Scientist: Which surface of YjbR, from Allokutzneria, does this antibody Fv cover?

Colleague: A short helix, a glycine-rich loop and a loop with an exposed proline and phenylalanine, plus neighbouring strands. All structures and outcomes here are computed, with no experiment behind them.

Scientist: The target is MPLSSAVRQRCRAFLPPNEALHYLFPAMASADRYGGSFGVIVAVTERKVVVLACSPFSHDRPESVWAEHPRATELGPVETGAGPTITLGDLVMEFDDEYVAVVCAADAELSGDYAMPPDPLPDL

The starting design is VH: EVQLVQSGAEVKKPGESLKISCKGSGYGFILPNAGWVRQMPGKGLEWMGIIVVESGRTRYSPSFQGQVTISADKSISTAYLQWSSLKASDTAMYYCARLVSESPDSKTLIWGQGTMVTVSS VL: DIQMTQSPSTLSASVGDRVTITCRASQSIDDSLAWYQQRPGKAPKLLIYKASSLESGVPSRFSGSGSGTEFTLTISSLQPDDFATYYCQHADADKESVTFGQGTKVEIK

Predicted structure:
């Protein structure tokens, strides 16, 4: 399910007010030392990758900053199998197929894949 | 393999204070949340409230708001339930429980072994 | 607030009987319901989550069904270890609370 505008606004509260938010996706995160899965929302700003831990009751309610990483941090590679996953820091994160494109877009931005000029009108 | 280990049974008198504990066990374990459940002798399960350990945020069931304090020490993966002045009616089994997401909309509990608290003159 | 009502409160049965316990939610909770078994002096143990999913290690004689407001726990052939109290449970995201049914005690007939 796409993130609602309300959820996006709640995420903004944990981010610097003058910093552009480029990508946002929810995931279920796990680590050995956590003993199970918990909901996160990953926010990619112009300067950082921020992992927001959600309420234990609701994936729609970011509650705290779990971790911050430099923007240069690569999210992928996306591992496929029973569902798409990435590893970020010590967290293994599983997310819905619809967010693979978001993860890949965020990483493409890092590799210097700059936007090609808009395709010129035919036969320019 | 993660277990919640609670402090031992307590026998107290009315008016005394008490703090019981619930520790997540396992090497390097981080306790993400801890809820508390009361079960009076011969009665059902009653949700008391929860702490989110990372943020320190608590949420109490209305019946227990102002009656107990839920707290945590993140550095030792331990949650606490405290009374400032016990009453005989506080005699019960107290479970800690960790809320686990089976899916975004479905939550279950992992339970500690329980702490029996007996308050009598 | 969502209320969870179990029935019956007490049930007498013999080994080998088929046992059915009902839990009713005061409003739709979709399939967000769990069932627990509590033996005397022990912590509750998860049997069923998400209305019908069997927890790992739980015997297949236990099954759950239902959605919306009506839910059923079934024990197909009661065993000696199954004399216990059973609770349904829901977690309410809006209220950030957990609600239990009142419990159903299954006793030896």
């Amino acid at each position: 399910m796409p993130l609602s505008s309300a959820v996006r606004q709640r995420c903004r509260a944990f981010l610097p007010p003058n910093e552009a938010l480029h990508y946002l996706f929810p995931a279920m995160a796990s680590a050995d030392r956590y003993g199970g899965s918990f909901g996160v929302i990953v926010a990619v700003t112009e300067r950082k990758v921020v992992v927001l831990a959600c309420s234990p009751f609701s994936h729609d309610r970011p509650e705290s900053v779990w971790a911050e990483h430099p923007r240069a941090t690569e999210l992928g590679p996306v591992e496929t199998g029973a569902g798409p996953t990435i590893t970020l820091g010590d967290l293994v994160m599983e997310f819905d197929d619809e967010y693979v494109a978001v993860v890949c877009a965020a990483d493409a931005e890092l590799s210097g894949d700059y936007a090609m000029p808009p395709d010129p009108l035919p036969d320019l | 393999e993660v277990q919640l280990v609670q402090s031992g049974a307590e026998v107290k008198k009315p008016g005394e204070s008490l703090k019981i504990s619930c520790k997540g066990s396992g090497y390097g374990f981080i306790l993400p949340n801890a809820g508390w459940v009361r079960q009076m002798p011969g009665k059902g399960l009653e949700w008391m409230g929860i702490i989110v350990v990372e943020s320190g945020r608590t949420r109490y069931s209305p019946s227990f708001q102002g009656q107990v304090t839920i707290s945590a020490d993140k550095s030792i993966s331990t949650a606490y339930l405290q009374w400032s002045s016990l009453k005989a009616s506080d005699t019960a089994m107290y479970y800690c429980a960790r809320l686990v997401s089976e899916s975004p909309d479905s939550k279950t509990l992992i339970w500690g072994q329980g702490t029996m608290v007996t308050v009598s003159s | 607030d969502i209320q969870m009502t179990q029935s019956p409160s007490t049930l007498s049965a013999s080994v080998g009987d088929r046992v059915t316990i009902t839990c009713r939610a005061s409003q739709s909770i979709d399939d967000s319901l769990a069932w627990y078994q509590q033996r005397p002096g022990k912590a509750p143990k998860l049997l069923i989550y998400k209305a019908s999913s069997l927890e790992s290690g739980v015997p297949s004689r236990f099954s759950g069904s239902g959605s919306g407001t009506e839910f059923t726990l079934t024990i197909s052939s009661l065993q000696p270890d199954d004399f216990a109290t059973y609770y349904c449970q829901h977690a309410d995201a809006d209220k950030e609370s957990v609600t239990f049914g009142q419990g159903t005690k299954v006793e030896i007939k």

Numbering is sequential along each chain. H: and L: mark heavy and light residues; target residues have no prefix.

The first mutant has L to F at position H:99 and E to Y at position L:96. H:L99 rests against P56 and F57, while L:E96 contacts F57 and hydrogen-bonds to S55.

Colleague: The pair is predicted to be strongly deleterious, and no reliable complex emerges. Larger rings may crowd F57, though neither substitution can be blamed individually.

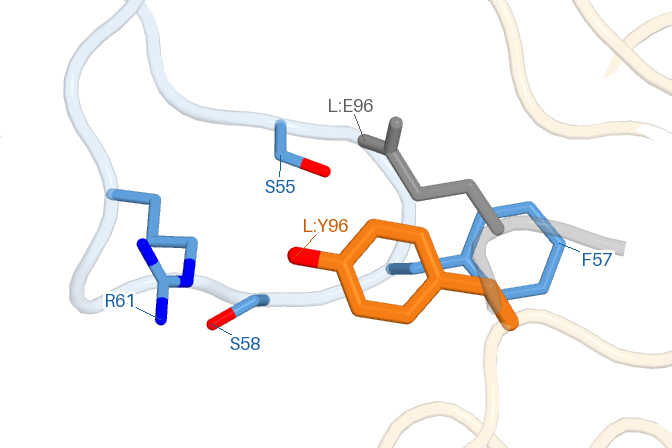
E to Y at position L:96 near S55, F57 and R61, with the old side chain gray, the new orange and target residues blue. Only one of the repeated predictions is pictured each time, with dashes for its possible hydrogen bonds; the text follows the consensus of the predictions, so the two can differ.

Scientist: What about L to Q at position H:99, again beside P56 and F57, with A to V at position L:93, which grazes F57 and S58?

Colleague: Strongly deleterious is the prediction, with the binding mode uncertain. Polar glutamine may suit those hydrophobic rings poorly, but the valine could also contribute.

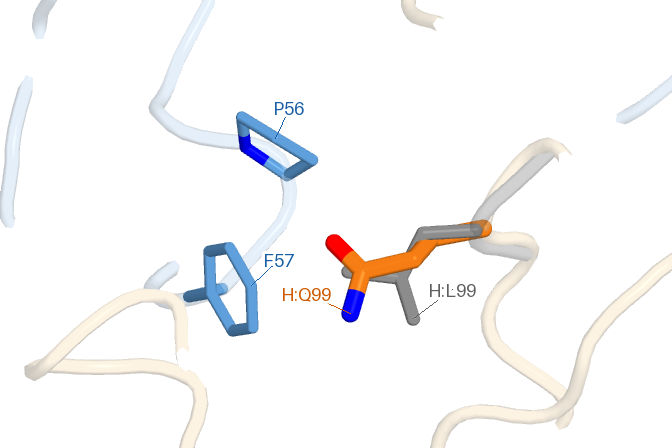
L to Q at position H:99, overlaid on the earlier pose, with P56 and F57.

Scientist: Take P to Y at position H:104 and S to T at position L:97. The proline brushes H59, the serine F57.

Colleague: This is predicted to be beneficial and becomes the working design. The threonine stays peripheral, while tyrosine reaches M1, M28, H59 and D96, plausibly burying more surface.

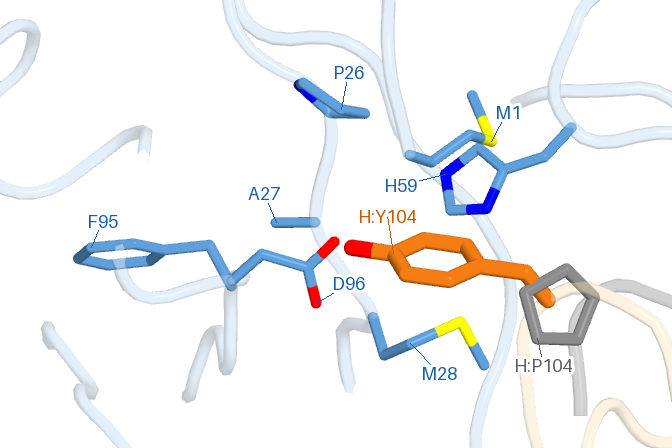
P to Y at position H:104 near M1, M28, H59 and D96.

Scientist: And L to I at position H:99 alone, against P56 and F57?

Colleague: It is predicted to be beneficial, so it carries forward. Isoleucine keeps both partners, although L:E96 loses its S55 bond. Earlier branching may fit the rings better; the contacts alone don't explain the gain.

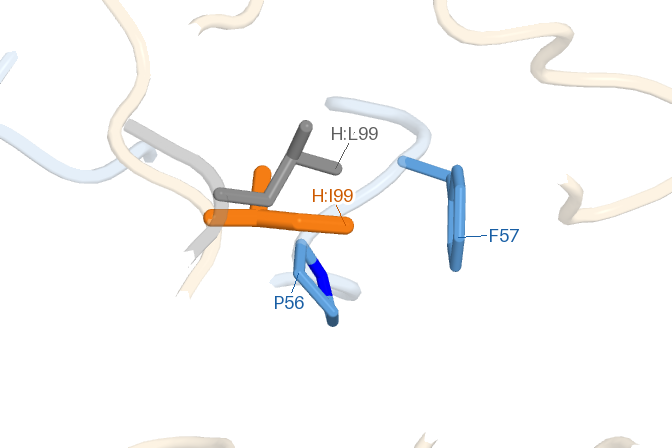
L to I at position H:99 beside P56 and F57.

Scientist: Consider F to W at position H:29 and Y to F at position H:104. H:F29 lies against R33 and Y34, H:Y104 against M1, M28 and H59.

Colleague: Together they are predicted to be deleterious. Phenylalanine keeps the tyrosine's partners, but tryptophan loses Y34. Either that or the missing hydroxyl could be responsible.

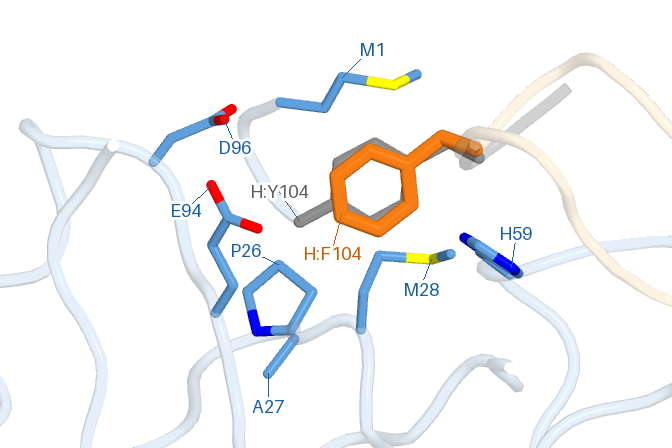
Y to F at position H:104 near M1, M28 and H59.

Scientist: How about N to D at position H:33 and I to A at position H:99? Both old residues touch P56, and the isoleucine also meets F57.

Colleague: The predicted effect is strongly deleterious. Aspartate stays on P56, but alanine hardly reaches it and leaves F57, and H:R98 loses its G35 bond. A cavity beside a newly buried charge could explain it.

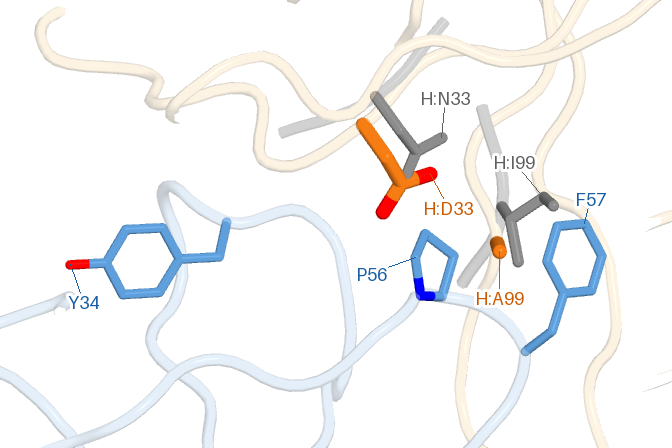
I to A at position H:99 and N to D at position H:33, with Y34, P56 and F57.

Scientist: H:R98 hydrogen-bonds to the backbone of Y34 and G35. What does R to N at position H:98 do?

Colleague: It is predicted to be neutral and is not kept. Asparagine merely rests on G35, but new packing, including H:V2 on Y34, may offset the lost bonds.

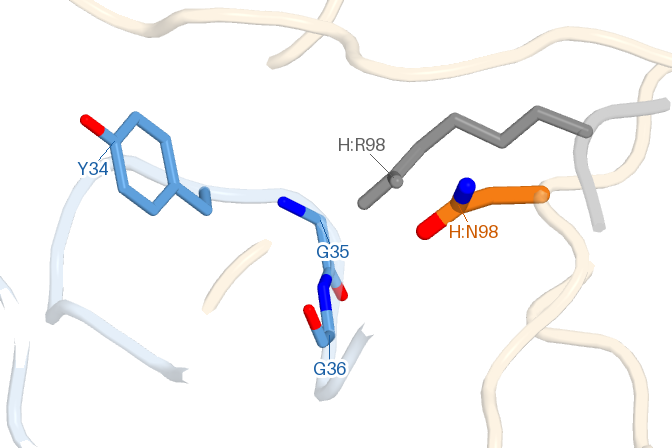
R to N at position H:98 beside Y34, G35 and G36.

Scientist: And I to P at position H:30? The isoleucine contacts R33 and W66, with a backbone hydrogen bond to R33.

Colleague: Neutral, by prediction, so the isoleucine stays. Proline, which has no backbone NH, loses R33 but retains W66. H:P32 shifts onto W66 and H:R98 bonds to G36, perhaps compensating.

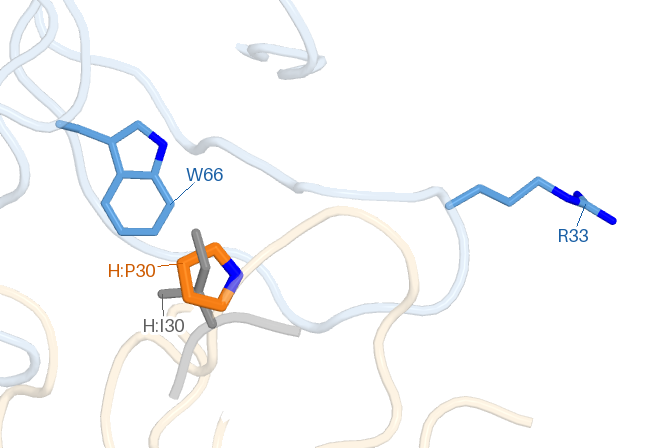
I to P at position H:30 with R33 and W66.

Scientist: Suppose we combine E to K at position H:54 with E to N at position L:96. H:E54 touches S64; L:E96 contacts F57 and now forms a salt bridge with R61.

Colleague: That mutant is predicted to be deleterious. Lysine bonds to the backbone of V65 and W66, and asparagine retains F57, but the lost salt bridge may outweigh those gains.

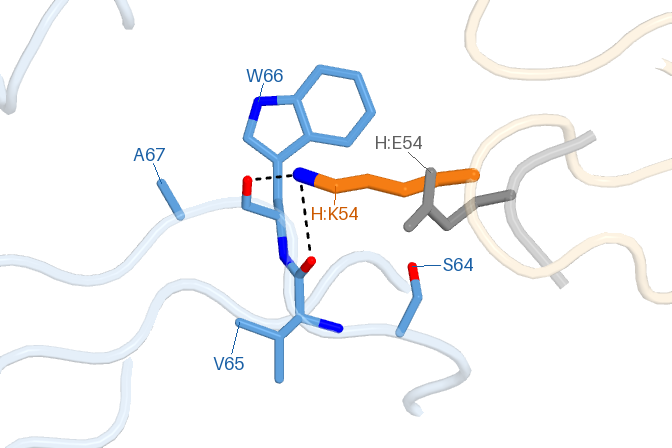
E to K at position H:54 near S64, V65 and W66.

Scientist: What if we revert Y to P at position H:104 and T to S at position L:97? The tyrosine covers M1, M28 and H59, and the threonine skims F57.

Colleague: The reversal is predicted to be neutral, despite the earlier gain, and is not adopted. Proline keeps only H59, but H:S101 and H:K107 form new hydrogen bonds there, possibly replacing the tyrosine's contribution.

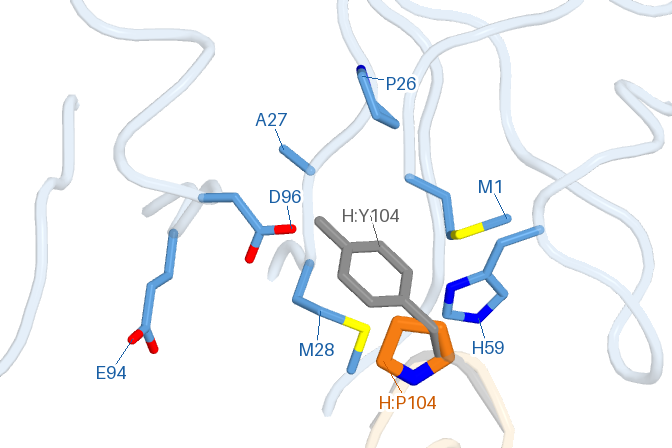
Y to P at position H:104 near M1, M28 and H59.

Scientist: Now I to K at position H:50 and E to W at position L:96. Both old residues flank F57, with the glutamate also paired to R61.

Colleague: These are predicted to be strongly deleterious, leaving no dependable docking arrangement. A buried charge, a bulky indole or both may disrupt the pocket for F57.

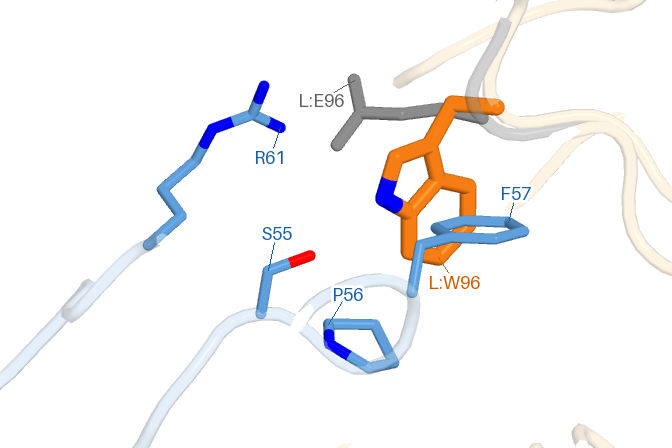
E to W at position L:96, overlaid on the earlier pose, with S55, P56, F57 and R61.

Scientist: L:D92 only grazes F57. How does D to L at position L:92 fare?

Colleague: The substitution is predicted to be neutral and is left out. Leucine hardly touches F57 either, so its hydrophobicity probably goes unused.

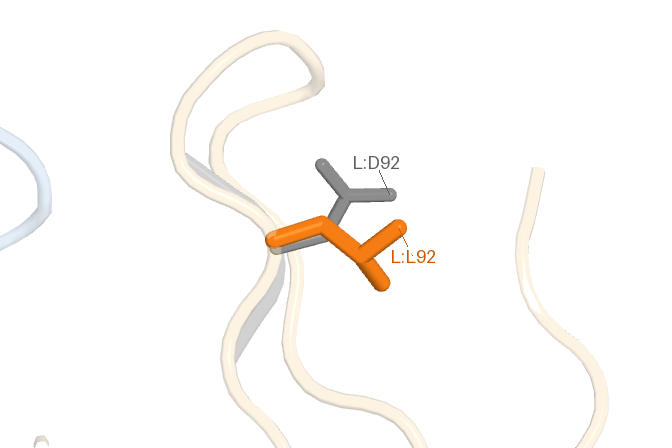
D to L at position L:92, with no target residue close enough to draw.

Scientist: And T to S at position L:97 by itself, at the fringe of F57?

Colleague: Predicted to be neutral; threonine remains. Serine is equally marginal, which suggests that the earlier joint gain came from H:Y104.

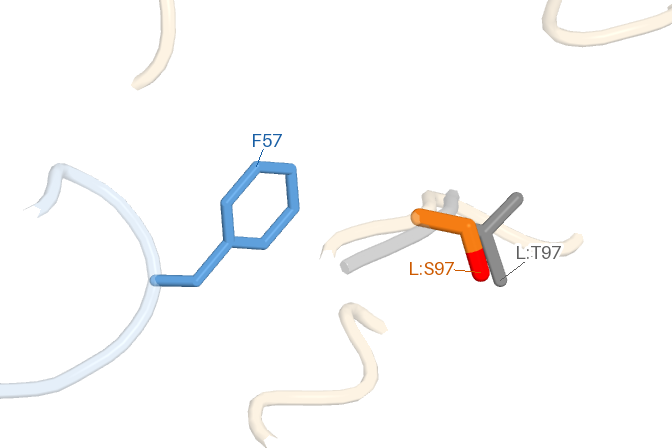
T to S at position L:97 near F57.

Scientist: Take F to Y at position H:29, against R33 and Y34, with N to L at position H:33, against P56.

Colleague: The combination is predicted to be strongly deleterious. Both retain their partners, and although the W66 and S64 contacts lapse elsewhere, that doesn't explain so large a drop.

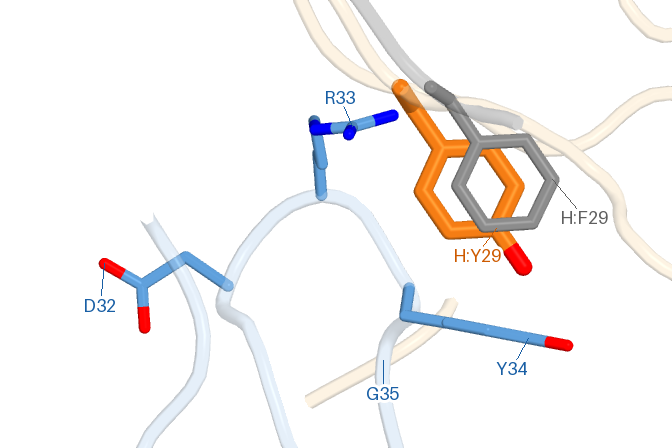
F to Y at position H:29 beside D32, R33, Y34 and G35.

Scientist: What about P to L at position H:32 and R to K at position H:98? The proline touches Y34, and the arginine bonds to the backbone of Y34 and G35.

Colleague: This pair is predicted to be beneficial and joins the working design. Lysine preserves those bonds, while leucine reaches Y34, F38 and W66. Filling that aromatic patch is a plausible reason, though neither substitution is isolated.

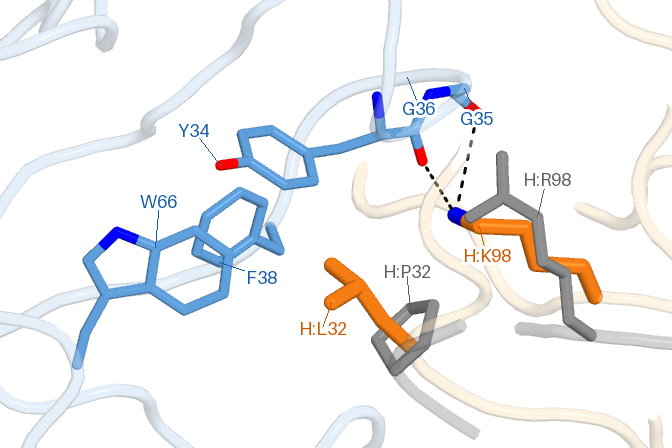
R to K at position H:98 and P to L at position H:32, with Y34, G35, F38 and W66.

Scientist: Consider I to T at position H:30 and K to D at position L:95. H:I30 contacts Y34 and bonds backbone to backbone with R33; L:K95 has no lasting target contact.

Colleague: They are predicted to be neutral and are not retained. Threonine keeps the same interactions and aspartate stays clear of the target, so presumably little changes.

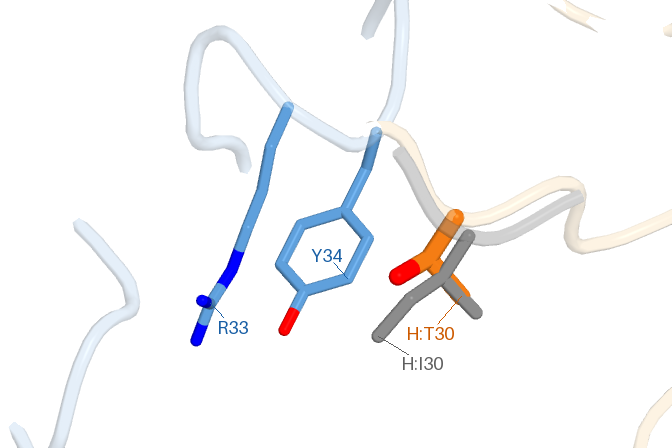
I to T at position H:30 beside R33 and Y34.

Scientist: And Y to P at position H:104 with K to P at position H:107? The tyrosine meets M1, M28 and H59, and the lysine lies along F57.

Colleague: Here the prediction is deleterious. H:P104 retains only M28, and H:P107 scarcely reaches P56 or F57. The lysine that seemed to compensate for losing tyrosine earlier is now gone too.

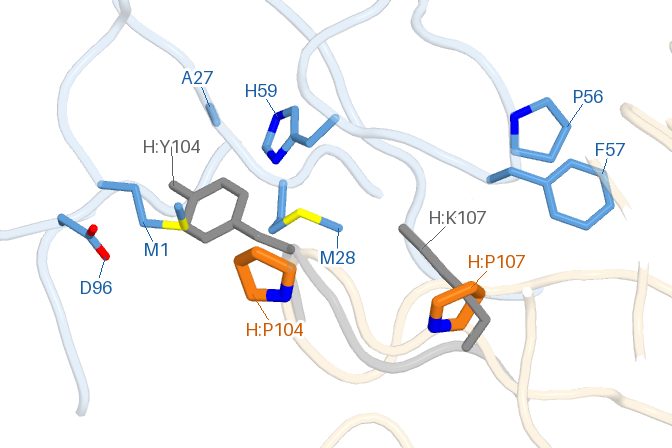
Y to P at position H:104 and K to P at position H:107, near M28, P56, F57 and H59.

Scientist: Which design is best overall?

Colleague: The one carrying H:L32, H:K98, H:I99, H:Y104 and L:T97. Its interface is confidently modelled and predicted to be far better than the starting one: VH: EVQLVQSGAEVKKPGESLKISCKGSGYGFILLNAGWVRQMPGKGLEWMGIIVVESGRTRYSPSFQGQVTISADKSISTAYLQWSSLKASDTAMYYCAKIVSESYDSKTLIWGQGTMVTVSS VL: DIQMTQSPSTLSASVGDRVTITCRASQSIDDSLAWYQQRPGKAPKLLIYKASSLESGVPSRFSGSGSGTEFTLTISSLQPDDFATYYCQHADADKETVTFGQGTKVEIK

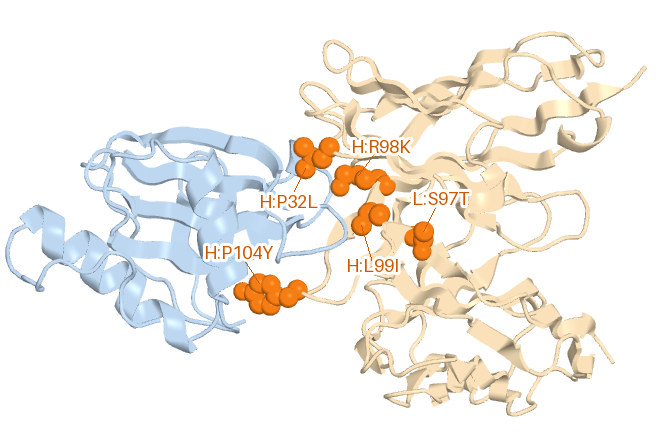
The whole final complex, with the target pale blue, the binder pale orange and changed side chains as orange spheres.

Scientist: So what does this target want?

Colleague: The predictions favor a snug, largely hydrophobic pocket for P56 and F57, built from H:I99, H:I50, L:A91, L:V98 and H:K107, and edged by H:N33 and L:E96. Around Y34, they favor H:F29 and leucine at H:32, which extends to F38 and W66. H:K98 bonds to the target backbone, though asparagine is tolerated there in an earlier design. H:R57 pairs with E63, and tyrosine at H:104 adds useful but replaceable contact with M1, M28 and H59. Positions H:30, L:92, L:95 and L:97 accept the substitutions tried.

The predictions argue against aromatic, polar or tiny residues at H:99, charge at H:50, proline at H:107, and replacing H:F29, H:N33 or L:E96. Those warnings all come from paired substitutions, so individual blame remains uncertain.